# Designing an antibody Fv against UPF0235 protein E6J61_01705

Target, UPF0235 protein E6J61_01705 from a Deltaproteobacteria bacterium: MGNDLELRIRAQPGARQTEVNGLHGELLKIRVRARAIEGAANEALLEFLADELQVPRGRCELVSGEKHREKRILVREAPRAHCESVLARWAAQGRTSS

Starting Fv, with each chain numbered sequentially: VH: QVQLVQSGAEVKKPGSSVKVSCKASGGTSSNYRISWVRQAPGQGLEWMGWIIMLSGITNYAQKFQGRVIITADESSNTAYMELNSLKSEDTAVYYCAKSGLAFLKWPDDDDDNNYGIWGQGTMVTVSS VL: DIVLTQTPLSLPVSLGDQASISCRSSQSLEKIFGYTYLHWYLQKPGQSPKLLIYKASNRASGVPDRFSGSGSGTDFTLKISRVEAEDLGVYFCSQDNFGYPMTFGAGTKLELK

All structures and substitution effects were predicted by computation, not measured.

## Mutant 1

Heavy-chain A102P/L104I altered two CDR-H3 residues that had packed against target E26 and L87, respectively. The pair was predicted to be unfavorable for binding. P102 kept its contact and I104 added target L5 and L7, but heavy-chain N31 lost its hydrogen bond to target E84. The branched isoleucine may have fitted less comfortably, although neither substitution was tested alone.

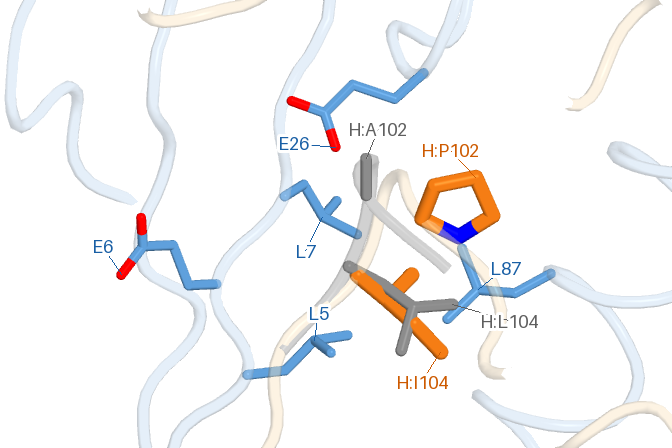
Heavy-chain A102P/L104I near target L5, L7, E26 and L87, with old side chains gray, new ones orange and target residues blue. Only one of the repeated predictions is pictured each time, with dashes for its possible hydrogen bonds; a bond that most other predictions lack is treated as absent in the text.

## Mutant 2

In heavy-chain G100P/A102P/P107L, G100 had lacked a steady contact, A102 had touched target E26, and P107 had rested on target M1 through D4. Predicted binding was better than that of the starting design, making this the current lead.

L107 formed a backbone hydrogen bond with target D4. Unlike proline, leucine has an amide hydrogen to donate, which plausibly extended the loop's pairing with the target. The new prolines may also have stiffened CDR-H3.

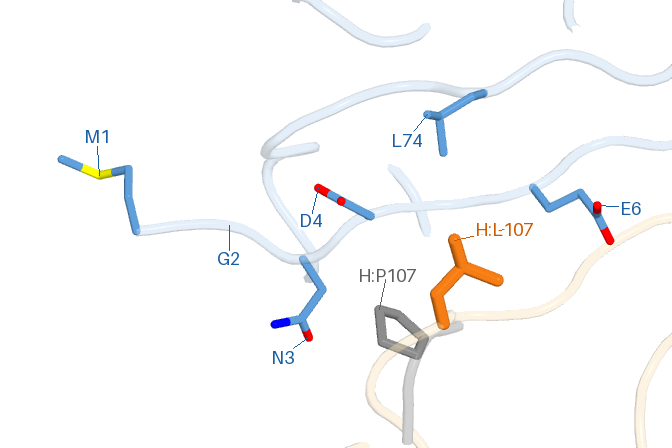
Heavy-chain P107L beside target M1 through D4, E6 and L74.

## Mutant 3

Heavy-chain F103I/D109E was combined with light-chain Y35F. F103 had occupied a hydrophobic patch including target L7, L23, L27, L28 and L87, and D109 had formed a salt bridge with target R80. Y35 had contacted target E6 and R8.

Predicted affinity decreased sharply relative to the current lead. I103 retained only target L23, L27 and L28, losing its backbone hydrogen bonds to R8 and E26. E109 approached the like-charged target E84, and F35 lacked the hydroxyl for bonding to target E6. Any of these could have contributed.

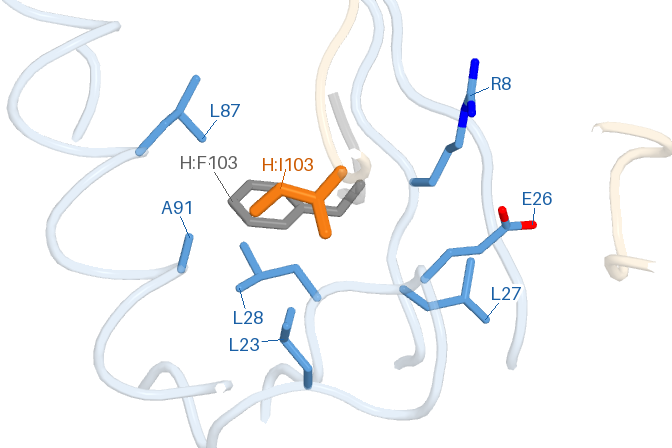
Heavy-chain F103I among target R8, L23, E26, L27, L28 and L87.

## Mutant 4

Heavy-chain I57L and light-chain F98Q replaced residues that had packed against target A92 and E26, respectively. The resulting Fv was probably a stronger binder and became the current lead.

Both new side chains only grazed the target, but heavy-chain R33 gained a salt bridge with target E26, and light-chain Y100 packed against the same glutamate. Removing the phenyl ring may have opened this acidic site to better partners.

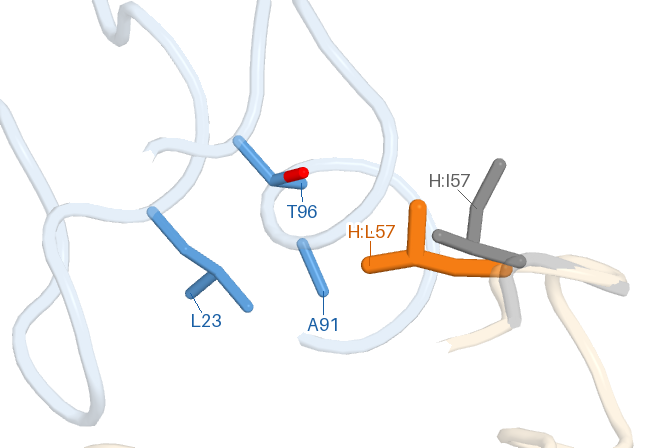
Heavy-chain I57L near target L23, A91 and T96, with the old binder superposed on the new pose.

## Mutant 5

Light-chain Y35D changed a CDR-L1 residue that had no steady target contact in the current lead. With it, the target was expected to be held more weakly. D35 made no steady contact either, and heavy-chain D108 lost a salt bridge to target R80. The effect was presumably indirect.

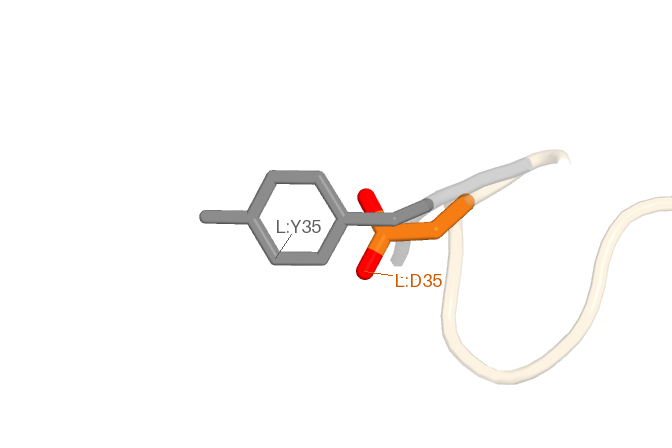
Light-chain Y35D, with no target residue close enough to be drawn.

## Mutant 6

In heavy-chain L57F/P102N, L57 had brushed target L23 and A91, while P102 had packed against target L23 and E26. Introducing the pair was predicted to weaken binding greatly. N102 hydrogen-bonded to target R8 and E26, and F57 reached target R95. These additions may not have compensated for losing the proline's rigidity or accommodating a bulky ring.

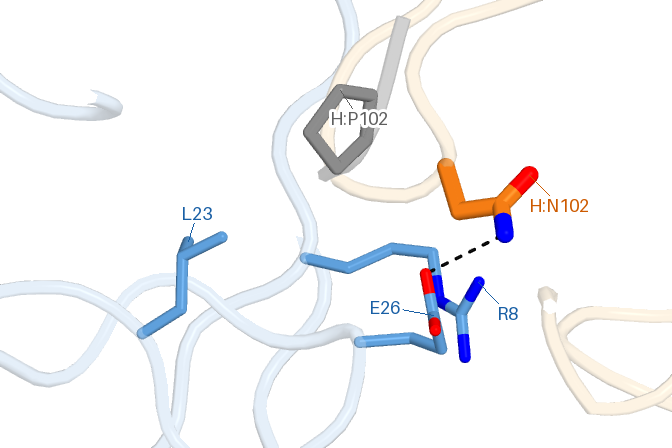
Heavy-chain P102N beside target R8, L23 and E26.

## Mutant 7

Heavy-chain S55N/K105Q/W106Y replaced a serine skimming target A88 and A92, a lysine backbone-paired with target E6, and a tryptophan lying between target L5 and the helix bearing R80, C83 and E84. The combination was computed to be highly unfavorable for binding.

N55 and Q105 added hydrogen bonds to the target A88 backbone and R8, respectively, but Y106 lost target N3, A78 and C83. The smaller ring probably left that pocket underfilled.

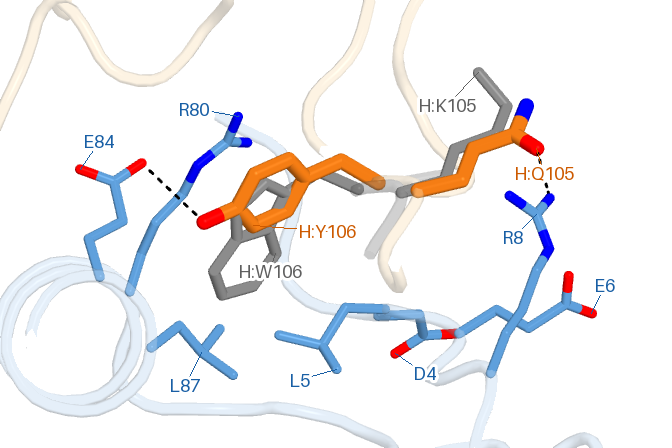
Heavy-chain K105Q/W106Y near target L5, E6, R8, R80 and E84.

## Mutant 8

In heavy-chain N59D/L104T, N59 had made no steady contact and L104 had packed against target L5 and L87. Modelled binding was worse than that of the current lead. D59 remained out of contact, and T104 kept only target L87. A short, polar, branched side chain likely suited these leucines poorly.

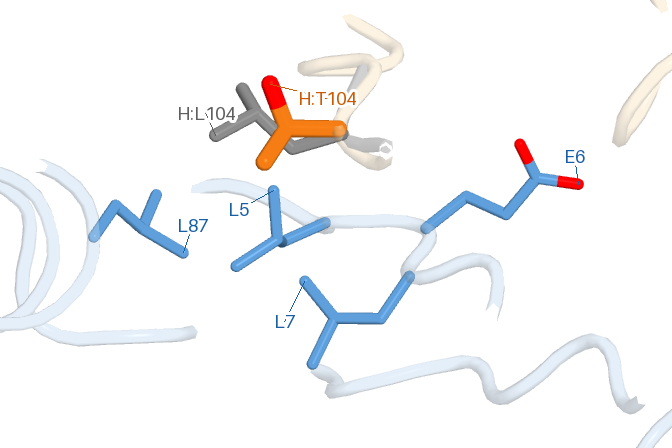
Heavy-chain L104T near target L5, E6, L7 and L87.

## Mutant 9

Heavy-chain N31D/I52F altered two peripheral residues, N31 near target E84 and A88, and I52 near target A91. Predicted affinity fell steeply. F52 packed against target A88 and A91, but D31 placed a negative charge beside target E84, which lost its hydrogen bond to heavy-chain S29. Charge repulsion was a likely contributor.

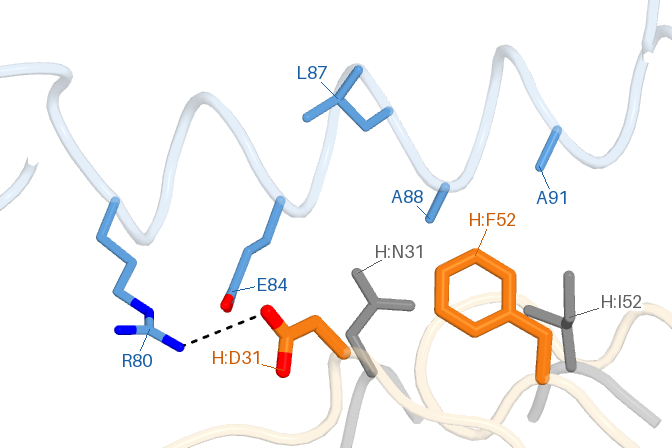
Heavy-chain N31D/I52F near target R80, E84, L87, A88 and A91.

## Mutant 10

Heavy-chain F103L changed only the residue that sat among target L7, L23, L27, L28, L87 and A91 and formed backbone hydrogen bonds with R8 and E26. This Fv was probably a much weaker binder than the current lead. No reliable bound arrangement emerged, suggesting that the site needed the size and flat shape of the ring as well as its hydrophobicity.

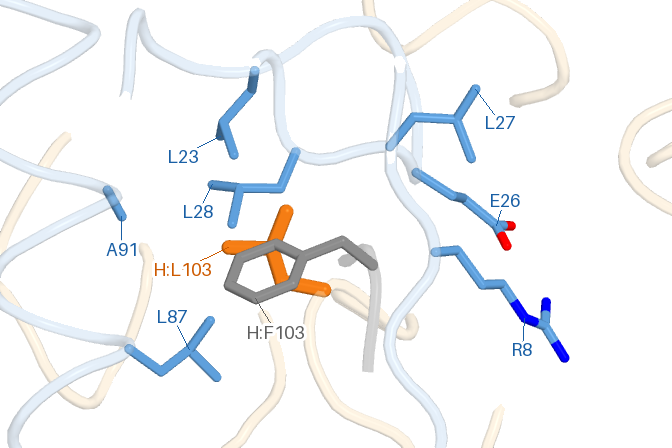
Heavy-chain F103L with target L23, L27, L28, L87 and A91.

## Mutant 11

Heavy-chain L107F was joined by light-chain F33Q/G99E. L107 had paired with target D4, F33 had packed against target R8, and G99 had grazed target E26. A looser hold on the target was predicted.

F107 kept the backbone bond and added target L5, E6 and L74, while Q33 hydrogen-bonded to target R72. However, E99 lay close to target E70, and repulsion or the loss of the F33 ring may have outweighed those gains.

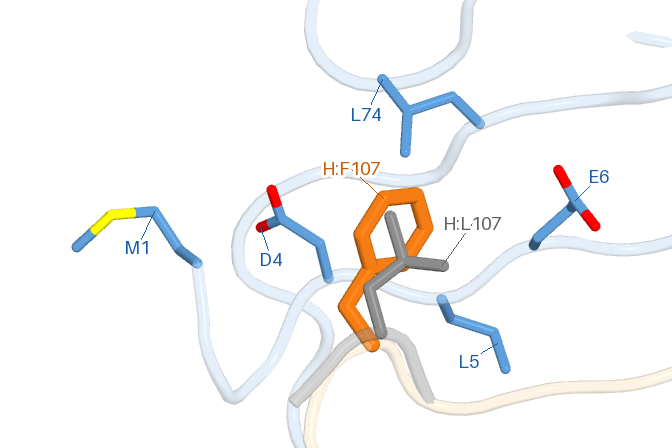
Heavy-chain L107F beside target D4, L5, E6 and L74.

## Mutant 12

Heavy-chain N31L replaced the CDR-H1 asparagine that had only brushed target E84 and A88. Binding was predicted to improve, and this mutant became the current lead.

L31 packed against target E84, L87 and A88, and heavy-chain S30 gained a backbone hydrogen bond to E84. Covering the nonpolar face of this helix with an uncharged side chain apparently outweighed losing the salt bridge between heavy-chain R33 and target E26.

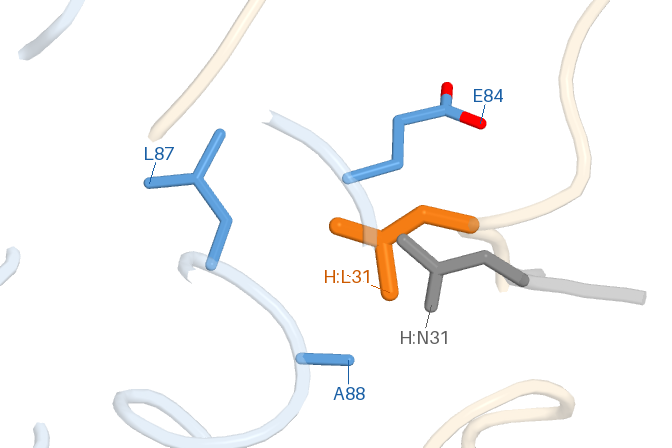
Heavy-chain N31L beside target E84, L87 and A88.

## Mutant 13

Heavy-chain T28E/L107I was combined with light-chain Y35Q. T28 had grazed target R80, L107 had paired with target D4, and Y35 had packed against target R8. The set was neutral for predicted binding and was not retained.

E28 formed a salt bridge with target R80 and I107 preserved the backbone bond, but Q35 largely withdrew from target R8. Gains and losses may have cancelled.

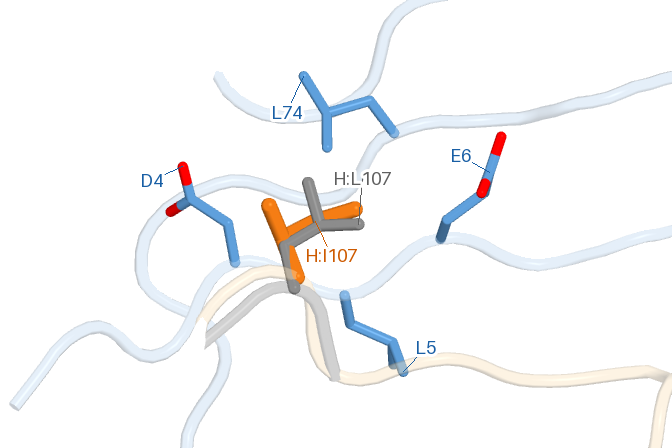
Heavy-chain L107I beside target D4, L5, E6 and L74.

## Mutant 14

Heavy-chain T28Y/D109E accompanied light-chain I32Y. T28 had skimmed target R80, D109 had formed a salt bridge with it, and I32 had touched target E70. Computed binding was on par with that of the current lead, which was kept.

Y28 packed against target R80, and Y32 added target E26 and L27. This extra packing perhaps offset the salt bridge that E109 failed to maintain.

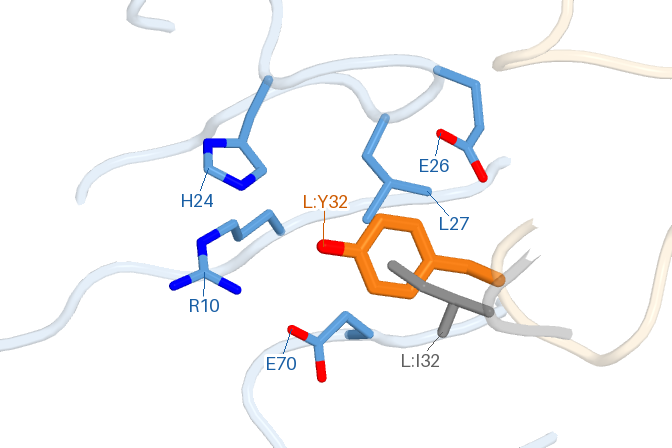
Light-chain I32Y near target E26, L27 and E70.

## Mutant 15

Heavy-chain F103V/W106N replaced both CDR-H3 aromatics, one from the target's leucine cluster and the other from the pocket around target L5, A78 and C83. Predicted affinity decreased drastically. The Fv could not be placed on the target with confidence, as might be expected when two large anchors were shortened together.

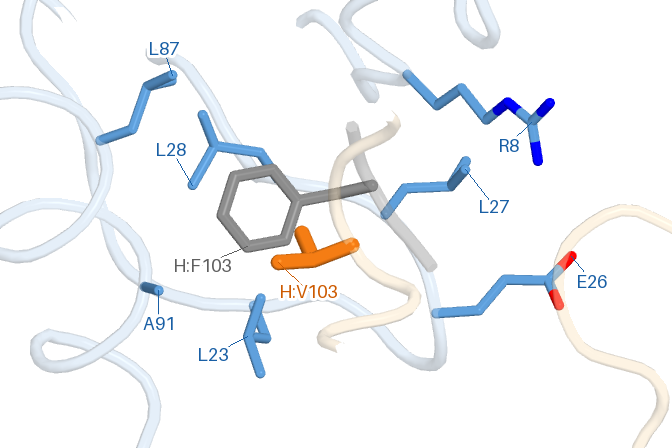
Heavy-chain F103V with target L23, L27, L28, L87 and A91.

## Mutant 16

Heavy-chain T28Y was paired with light-chain F33P/Y37H. T28 had grazed target R80, F33 had packed against target R8, E70, K71 and R72, and Y37 had hydrogen-bonded to target R8. The result was probably a far weaker binder.

Y28 still only grazed the target, P33 lost nearly all the ring's contacts, and H37 switched to target E26. Because T28Y had been tolerated in mutant 14, the light-chain substitutions were the likelier cause.

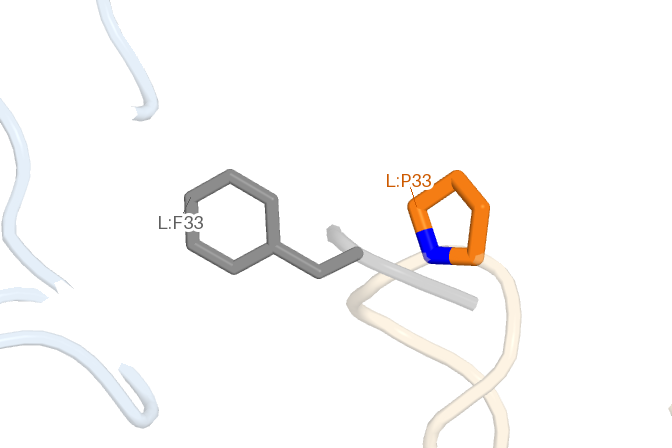
Light-chain F33P, with the old binder superposed on the new pose and no target residue close enough to be drawn.

## Mutant 17

Heavy-chain L31A/L54I was combined with light-chain Y35W. Both leucines had packed against target E84 and A88, L31 also reaching L87, while Y35 had rested on target R8. The target was expected to be held much more weakly.

W35 kept its contact, but A31 retained only target E84, and I54 traded target E84 for S85. Reduced coverage of the helix was a plausible cause, consistent with mutant 12.

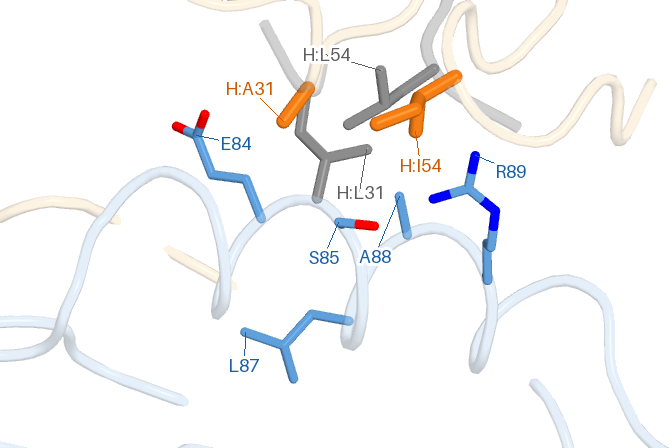
Heavy-chain L31A/L54I beside target E84, S85, L87 and A88.

## What the target wants from a binder

Mutant 12 was the best design overall, with a confidently modelled interface and far better predicted binding than the starting Fv. It carried heavy-chain N31L/I57L/G100P/A102P/P107L and light-chain F98Q.

Final sequence: VH: QVQLVQSGAEVKKPGSSVKVSCKASGGTSSLYRISWVRQAPGQGLEWMGWIIMLSGLTNYAQKFQGRVIITADESSNTAYMELNSLKSEDTAVYYCAKSPLPFLKWLDDDDDNNYGIWGQGTMVTVSS VL: DIVLTQTPLSLPVSLGDQASISCRSSQSLEKIFGYTYLHWYLQKPGQSPKLLIYKASNRASGVPDRFSGSGSGTDFTLKISRVEAEDLGVYFCSQDNQGYPMTFGAGTKLELK

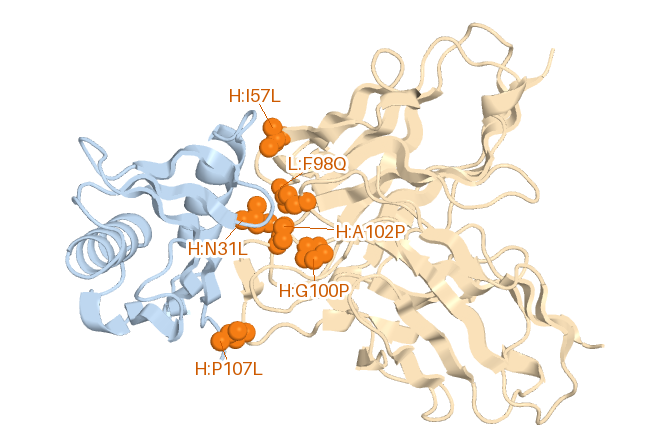
The final complex, with the target pale blue, the binder pale orange and side chains that differ from the start as orange spheres.

The predictions favored a CDR-H3 that paired its backbone with target D4, E6, R8 and E26 and supplied two large aromatics. Heavy-chain F103 filled the target's leucine cluster and had the clearest individual support, while W106 lay between target L5 and the helix. Around them, the preferred heavy-chain residues were proline at 102, leucine at 104 and a backbone hydrogen-bond donor such as leucine at 107, though these were tested only in combinations.

The models also favored leucine at heavy-chain 31 against target L87 and A88, and the better designs kept light-chain F33 and Y37 for the surface around target R8. They argued against shrinking the aromatic anchors, placing acidic side chains beside target E84 or E70, and trading nonpolar packing for extra hydrogen bonds.